# Antibody substitutions against a bacterial DUF2384 domain-containing protein

The target is a bacterial DUF2384 domain-containing protein: MQSGQIPTPDPGSAPDPGVTLTKAVMRAAGFLGISQAIVASVLGISTASVSRMASGGYVLDAHRKEWEFAVLFVRLFRSLDAILGHEEQARLWLTHDNLALGGKPLELIRTTEGIVRVVHYLDATRGRI

The starting antibody Fv, numbered sequentially along each chain, is: VH: QITLKESGPTLVKPTQTLTLTCTFSGFSLDAGLVLLSWIRQPPGKALEWLASIYDIDIKVNNPSLKSRLTVTKDTSKNQVVLTMTNMDPVDTATYYCARRTYINGERVGFAIWGQGTLVTVSS VL: DIQMTQSPSSLSTSVGDRVTITCRASQDISNELAWYQQKPGKAPKLLIYAADNLLSGVASRFSGSGSGTDFTFTISSLQPEDVATYFCQQYYSGVYTFGQGTKLEIK

A model of the two together, with the target as the first chain:
Amino acid sequence: MQSGQIPTPDPGSAPDPGVTLTKAVMRAAGFLGISQAIVASVLGISTASVSRMASGGYVLDAHRKEWEFAVLFVRLFRSLDAILGHEEQARLWLTHDNLALGGKPLELIRTTEGIVRVVHYLDATRGRI
Amino acid sequence: QITLKESGPTLVKPTQTLTLTCTFSGFSLDAGLVLLSWIRQPPGKALEWLASIYDIDIKVNNPSLKSRLTVTKDTSKNQVVLTMTNMDPVDTATYYCARRTYINGERVGFAIWGQGTLVTVSS
Amino acid sequence: DIQMTQSPSSLSTSVGDRVTITCRASQDISNELAWYQQKPGKAPKLLIYAADNLLSGVASRFSGSGSGTDFTFTISSLQPEDVATYFCQQYYSGVYTFGQGTKLEIK
Repeated sequence: MQSGQIPTPDPGSAPDPGVTLTKAVMRAAGFLGISQAIVASVLGISTASVSRMASGGYVLDAHRKEWEFAVLFVRLFRSLDAILGHEEQARLWLTHDNLALGGKPLELIRTTEGIVRVVHYLDATRGRI
Repeated sequence: QITLKESGPTLVKPTQTLTLTCTFSGFSLDAGLVLLSWIRQPPGKALEWLASIYDIDIKVNNPSLKSRLTVTKDTSKNQVVLTMTNMDPVDTATYYCARRTYINGERVGFAIWGQGTLVTVSS
Repeated sequence: DIQMTQSPSSLSTSVGDRVTITCRASQDISNELAWYQQKPGKAPKLLIYAADNLLSGVASRFSGSGSGTDFTFTISSLQPEDVATYFCQQYYSGVYTFGQGTKLEIK
């Protein structure tokens, strides 16, 4: 019996998906040079909540609507990284007008319709389903 | 054409572990904003969502079944696998895999379903 | 978890009649509610999403309405092929839940 010690995690246990997604969002934002204010717009939560995500005081929860938008944000990062392979090229792509999208991707992702459209555009560029 | 098909045992004894496989085609888990879910339906009863897996390898289990469920994916085989431990006769159901998607940037429900597989749990 | 309460549990009516099924969510789910048709031995078929949007290829006699917590599904003129069980489902949360179903029969 373990007594007085913190148990080690079961080797087969999955990490908490809320903690995993929260860390992925903050890593993606840092990599892409996206401010916490823009992350807050993308997720539809307060900037205070995003600041607490960065400091470990707020963990995303699948019961809340912002969960899926956090998934979309991480998906955006993974698509850009896969296509461009360099953080500077990903940052430049986000901040420049894209004729096919009708605006700057960084501005488009502030709305739900916009982020979905940007991710679909990147999926079409990478390959077809 | 997007298709999903469930496969696995049709009979399981109480306490055994059920393993079901969803084989899919027409899309990749690494693209297309993919959310695959396992959903079951006991005979004559309501549908119950079991678990979801996202294309970014995030997994969510139904809280009422939490530690009994494991979902994994094998992108090289176009498969998602559900493992459910400690089966009981009340777990007798048709098990489906299903996919949620977007239409014109708007979220929709489960538009694509497998045909389902009936799993009977009895001694 | 968001509970979905559907009524009635069963309904028997005549061809040509108007059918109304209701679904109530235990919390505000905006318009993120779907309606499904399920025939015996078949998987559910999505008919309506976002409370009132028909999927392409779904007959115009089917409709949905509502937002927040109270939702309605309507068949304007029942046809013999509409005999099935109908389910509502919320997808507002990533913890999806379904109504218990309404079994529709022709008397």

All structures and outcomes here are computed, so they describe how good an interface is predicted to be, with no experiment behind them.

## Round 1: heavy-chain F27I/light-chain G94L

Heavy-chain F27 in CDR-H1 has no steady target contact, while light-chain G94 in CDR-L3 makes a backbone-to-backbone hydrogen bond with target A62. The pair is predicted to be strongly deleterious, so the starting design remains the baseline. No reliable binding pose emerges. Leucine may crowd a close backbone approach that glycine allows, but this round cannot separate the two substitutions.

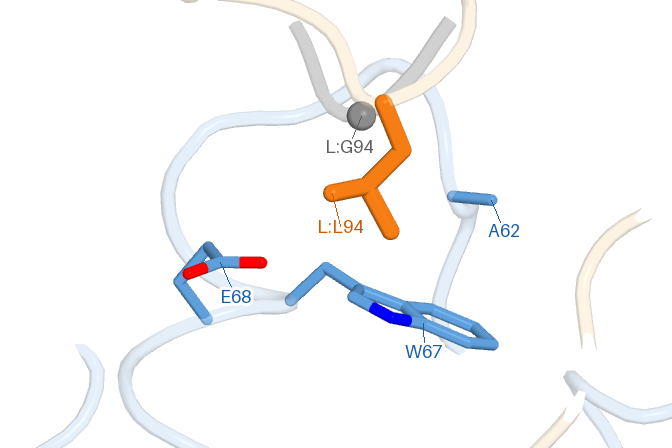
Light-chain G94L is shown near target A62, W67 and E68, with the old residue gray, the new one orange and the target blue. In every panel, a dashed line is a polar contact in that particular model; the text goes by what most predictions agree on, which may be fewer bonds.

## Round 2: heavy-chain Y102H/R107K

In CDR-H3, Y102 hydrogen-bonds to target E68 and packs against L72 and V116. Heavy-chain R107 forms a salt bridge with the same glutamate, close to the like charge of target K65. Together the substitutions are predicted to be very harmful, and the antibody cannot be placed with confidence. Conservative-looking swaps can still lose useful geometry: histidine is shorter and more polar than tyrosine, and lysine lacks arginine's flat, forked head.

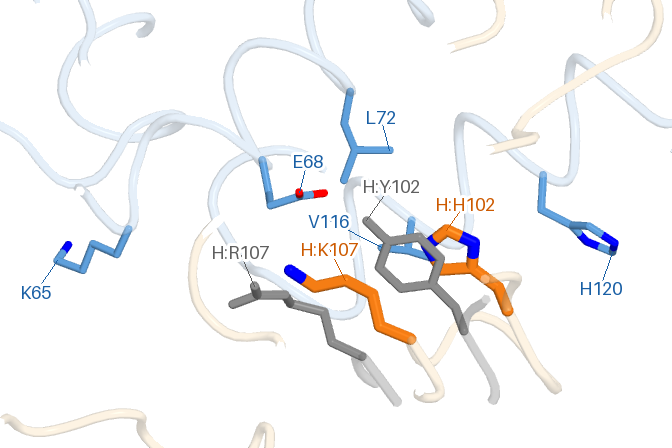
Heavy-chain Y102H/R107K is shown with target K65, E68, L72, V116 and H120.

## Round 3: heavy-chain G26N/Y54K

G26 in CDR-H1 makes no lasting contact, whereas Y54 in CDR-H2 hydrogen-bonds to target W67 and rests against V71. This variant is predicted to be deleterious, and its pose is uncertain. A flexible, charged lysine plausibly suits that largely nonpolar patch less well than a ring does, though losing the glycine may also matter.

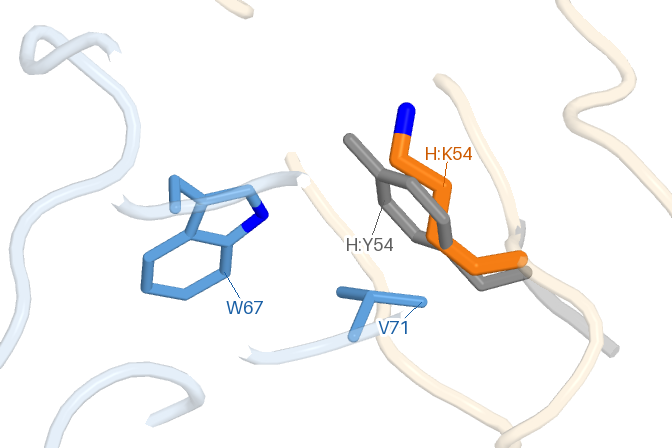
Heavy-chain Y54K is laid onto the baseline pose beside target W67 and V71.

## Round 4: light-chain Y92A/G94E

In CDR-L3, Y92 lies against target K65 and G94 bonds to the backbone of target A62. The combination is predicted to be strongly harmful, with no dependable pose. Alanine removes packing surface, and glutamate adds bulk and charge. Both variants that replace G94 fare badly, although each carries a second substitution.

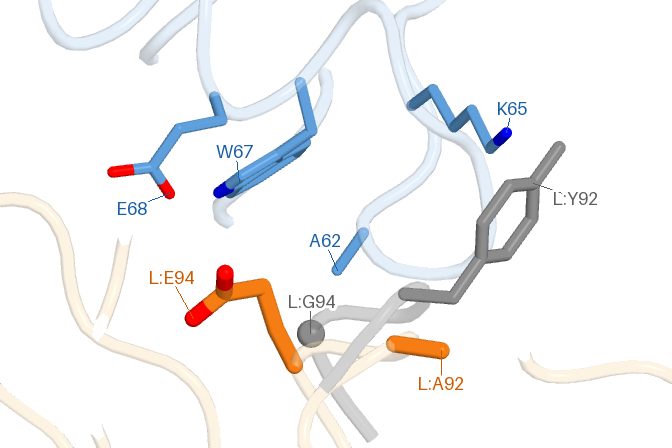
Light-chain Y92A/G94E is shown with target A62, K65, W67 and E68.

## Round 5: heavy-chain L33K

L33 in CDR-H1 sits against target L72, V116, V119 and H120. Lysine here is predicted to be strongly deleterious on its own. There is no trustworthy pose to inspect, but the likely cost is burying a charge against a mostly hydrophobic surface.

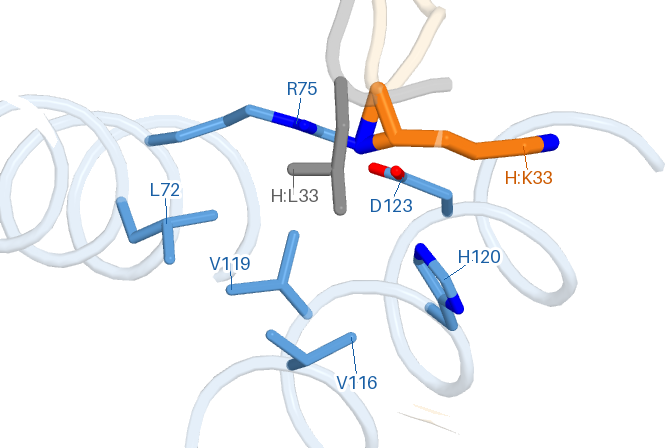
Heavy-chain L33K is shown among target L72, V116, V119 and H120.

## Round 6: heavy-chain F27I

F27, which has no steady contact, now changes alone. The substitution is predicted to be beneficial and enters the baseline.

I27 makes no steady contact either. Heavy-chain D55 gains packing against target R75, while heavy-chain G32 loses its backbone bond to target D123 and heavy-chain L33 loses target L72 and V119. These changes do not readily explain the gain. The result does point to light-chain G94L as the likely problem in round 1.

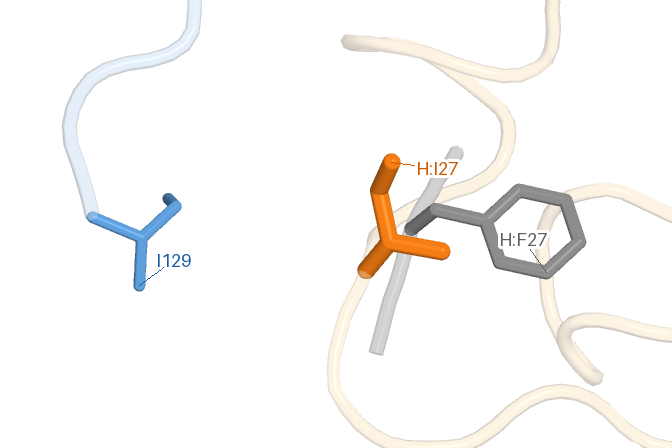
Heavy-chain F27I is shown with target I129.

## Round 7: light-chain Y92L

Y92 in CDR-L3 packs against target K65. Leucine is predicted to be helpful and is carried forward. L92 only grazes that lysine, while heavy-chain L33 regains target L72. The aromatic ring appears dispensable, and the benefit may come from a small adjustment elsewhere in the interface.

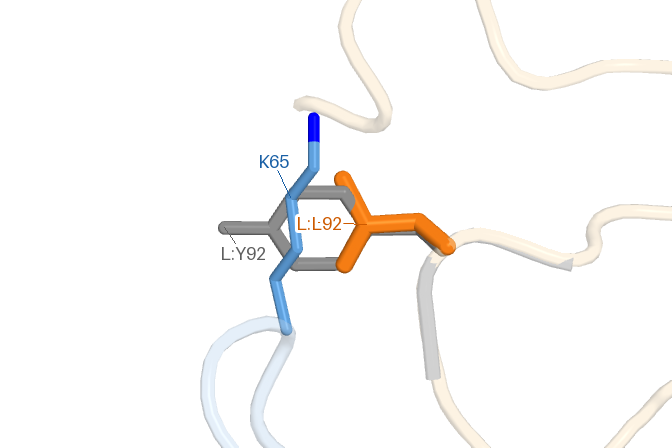
Light-chain Y92L is shown beside target K65.

## Round 8: heavy-chain G26I/R107W

G26 has no steady partner, while R107 salt-bridges target E68 and, in this baseline, also packs against F69. The pair is predicted to be very harmful and gives no convincing pose. Tryptophan is bulky and cannot make the salt bridge, which is a plausible cause, but isoleucine could also strain CDR-H1.

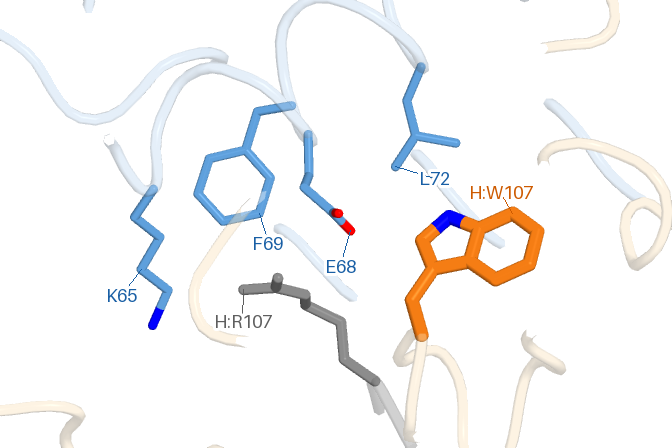
Heavy-chain R107W is shown with target K65, E68, F69 and L72.

## Round 9: heavy-chain I27F/L33F

I27 has no stable contact, and L33 touches target L72 and V119. Phenylalanine at both positions is predicted to be deleterious.

F27 still has no steady partner, and F33 lies against target E68, V71 and L72. CDR-L3 gains contacts, but heavy-chain Y54 and R107 lose their packing against target W67 and F69, respectively. Because I27F undoes a helpful substitution, the decline cannot be pinned on L33F.

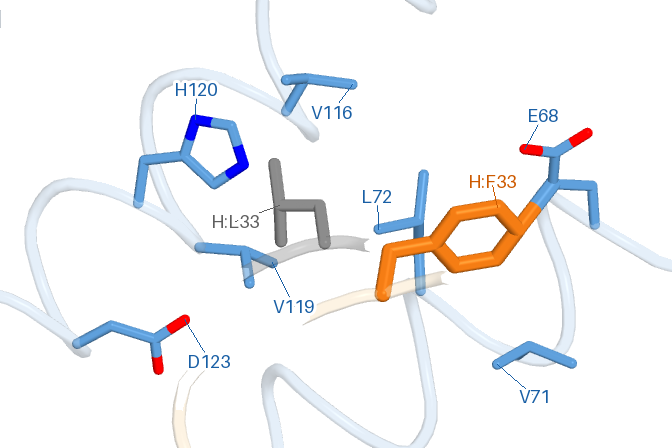
Heavy-chain L33F is shown with target E68, V71, L72 and V119.

## Round 10: heavy-chain G105E/light-chain S93T

G105 in CDR-H3 only brushes target T112, E113 and V116. S93 in CDR-L3 packs against target H63 and hydrogen-bonds to its backbone. The pair is predicted to be beneficial, and both substitutions join the baseline.

Heavy-chain E105 now packs against target V116 and R117, and light-chain T93 against target H63 and R64. Target E68 gains a hydrogen bond from heavy-chain Y54 and loses the one from heavy-chain Y102. Target K65 meets light-chain L92 and is no longer close to the like charge of heavy-chain R107. Fuller packing and less repulsion may explain the gain, though neither substitution can take sole credit.

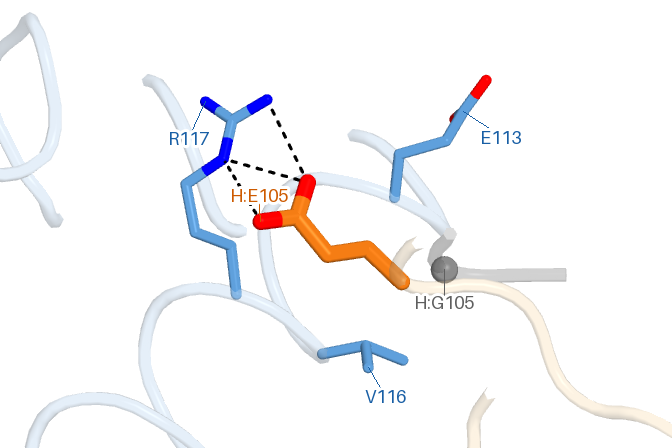
Heavy-chain G105E is shown with target E113, V116 and R117.

## Round 11: heavy-chain E105Y

E105 rests against target V116 and R117. Tyrosine is predicted to be neutral, so the baseline keeps glutamate. The ring holds both contacts and also reaches target E113 and H120. A negative charge therefore seems unnecessary here, and a wider footprint does not automatically help.

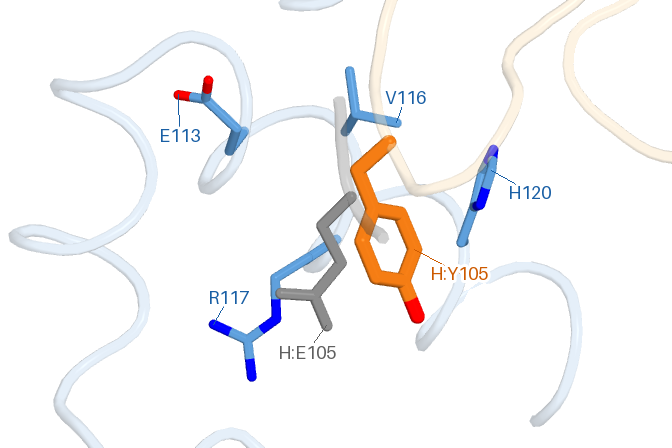
Heavy-chain E105Y is shown with target E113, V116, R117 and H120.

## Round 12: heavy-chain Y54D/E105D

Y54 hydrogen-bonds to target W67 and E68 and packs against both, as well as V71. Heavy-chain E105 touches target V116 and R117. The two aspartates are predicted to be strongly deleterious.

The antibody adopts a different pose, with D54 against target L84, and D105 touching target R78 and salt-bridging R126. Replacing a ring with a short acid beside target E68 may disfavor the original arrangement, though E105D could contribute.

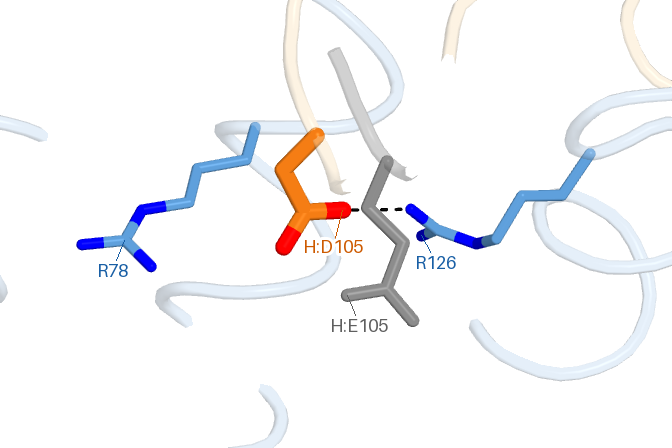
Heavy-chain E105D is shown near target R78 and R126, with the old binder laid onto the new pose.

## Round 13: heavy-chain I56L/E105G

I56 in CDR-H2 nestles against target V71, V74, R75 and R78, and its backbone hydrogen-bonds to R78. Heavy-chain E105 contacts target V116 and R117. This variant is predicted to be very harmful.

L56 keeps only the packing against target V74 and R78, and G105 hardly reaches the target. Heavy-chain Y54 loses its hydrogen bonds, although Y102 regains one to target E68. Poorer packing at either substituted position could be responsible.

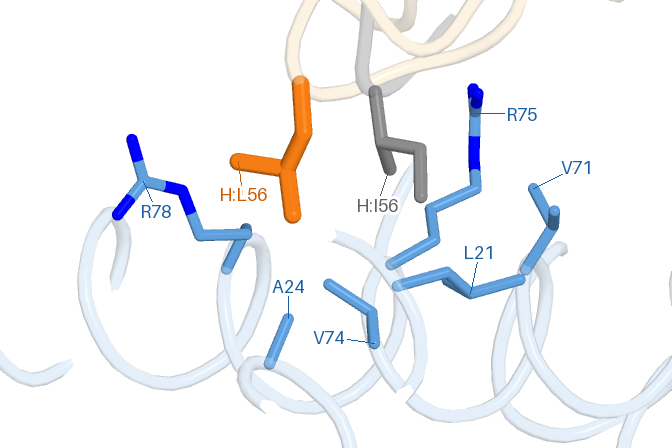
Heavy-chain I56L is shown with target V71, V74, R75 and R78.

## Round 14: heavy-chain I56L/I58L

I56 lies along the target helix from V71 to R78, and its CDR-H2 neighbor I58 touches target T20, L21 and W67. The double substitution is predicted to be strongly deleterious, leaving no reliable pose. Leucine and isoleucine are similar in size and hydrophobicity, so branching probably matters at one or both sites.

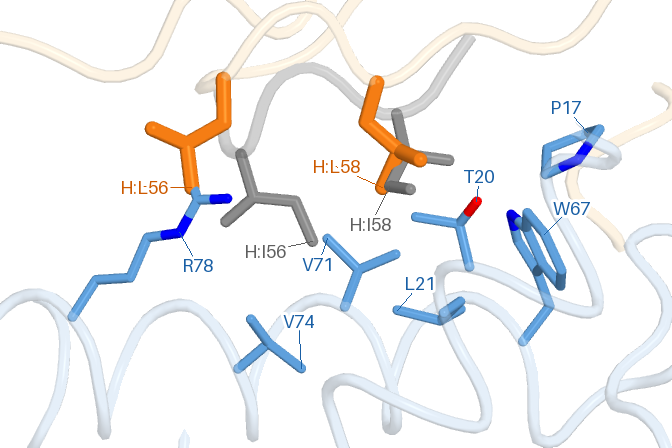
Heavy-chain I56L/I58L is laid onto the baseline pose near target T20, L21, W67, V71, V74 and R78.

## Round 15: heavy-chain I56F

I56, with its contacts to target V71, V74, R75 and R78, now changes alone. Phenylalanine is predicted to be very harmful. The pose shifts, F56 touches only target V74 and R78, and heavy-chain Y54 loses its bond to target W67. Leucine gives the same reduced footprint in round 13, suggesting that this site suits isoleucine's compact, beta-branched shape.

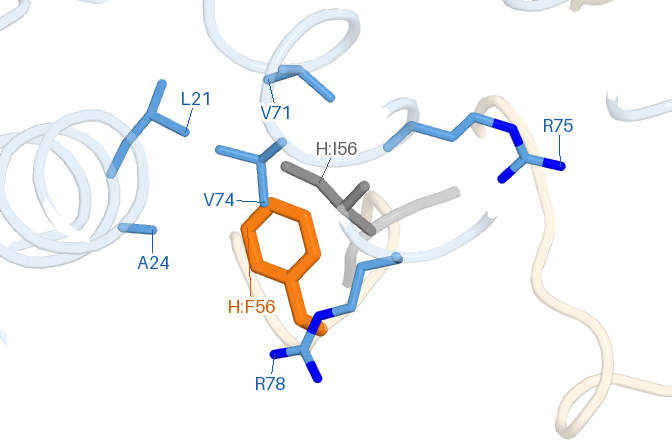
Heavy-chain I56F is shown with target V71, V74, R75 and R78.

## Round 16: heavy-chain V34Y/light-chain V95F

V34 in CDR-H1 has no steady contact, while V95 in CDR-L3 packs against target A62 and H63. The pair is predicted to be harmful and is not kept. Y34 gains no partner, F95 retains only target H63, and light-chain D1 loses its hydrogen bond to that histidine. The larger ring may fit this target loop poorly, though Y34 could also disturb the antibody internally.

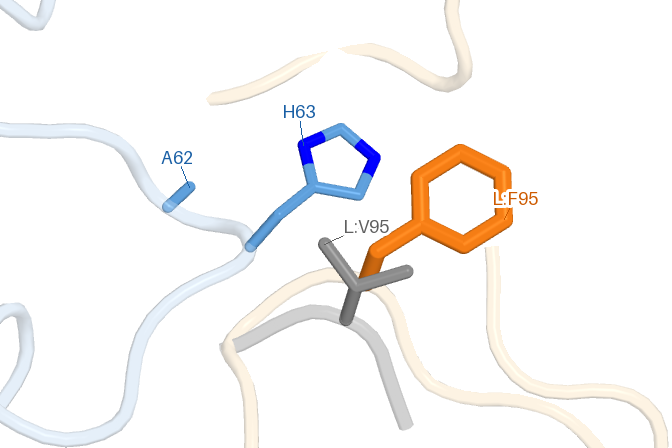
Light-chain V95F is shown beside target A62 and H63.

## The resulting design

The best design carries heavy-chain F27I/G105E and light-chain Y92L/S93T. Its interface is modelled with confidence and is predicted to be far better than the starting one.

Its sequence is: VH: QITLKESGPTLVKPTQTLTLTCTFSGISLDAGLVLLSWIRQPPGKALEWLASIYDIDIKVNNPSLKSRLTVTKDTSKNQVVLTMTNMDPVDTATYYCARRTYINEERVGFAIWGQGTLVTVSS VL: DIQMTQSPSSLSTSVGDRVTITCRASQDISNELAWYQQKPGKAPKLLIYAADNLLSGVASRFSGSGSGTDFTFTISSLQPEDVATYFCQQYLTGVYTFGQGTKLEIK

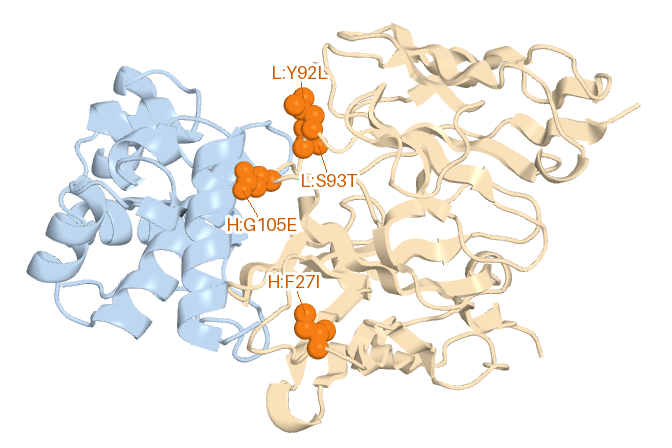
The whole final complex is shown with the target pale blue, the binder pale orange and side chains that differ from the start as orange spheres.

## What this target wants from a binder

The predictions favor a closely fitted, largely hydrophobic CDR-H2. The clearest preference is for heavy-chain I56 against the target helix from V71 to R78. Around it, the best design keeps aromatic Y54 and aliphatic I58 and V60 against target W67. Charges are paired too: heavy-chain D55 meets target R75, and heavy-chain R100 and R107 meet target E68.

Heavy-chain Y102 and position 105 cover target V116, with glutamate and tyrosine serving about equally at 105. Along target A62 to K65, the favored light-chain combination is L92, T93, G94 and V95, with the glycine probably allowing the backbones to meet. Isoleucine is favored over phenylalanine at heavy-chain 27, despite having no steady contact.

The predictions argue directly against lysine at heavy-chain 33 and phenylalanine at heavy-chain 56. Paired substitutions give less certain warnings against charge at heavy-chain 54, leucine at heavy-chain 56, and replacing heavy-chain R107 or light-chain G94.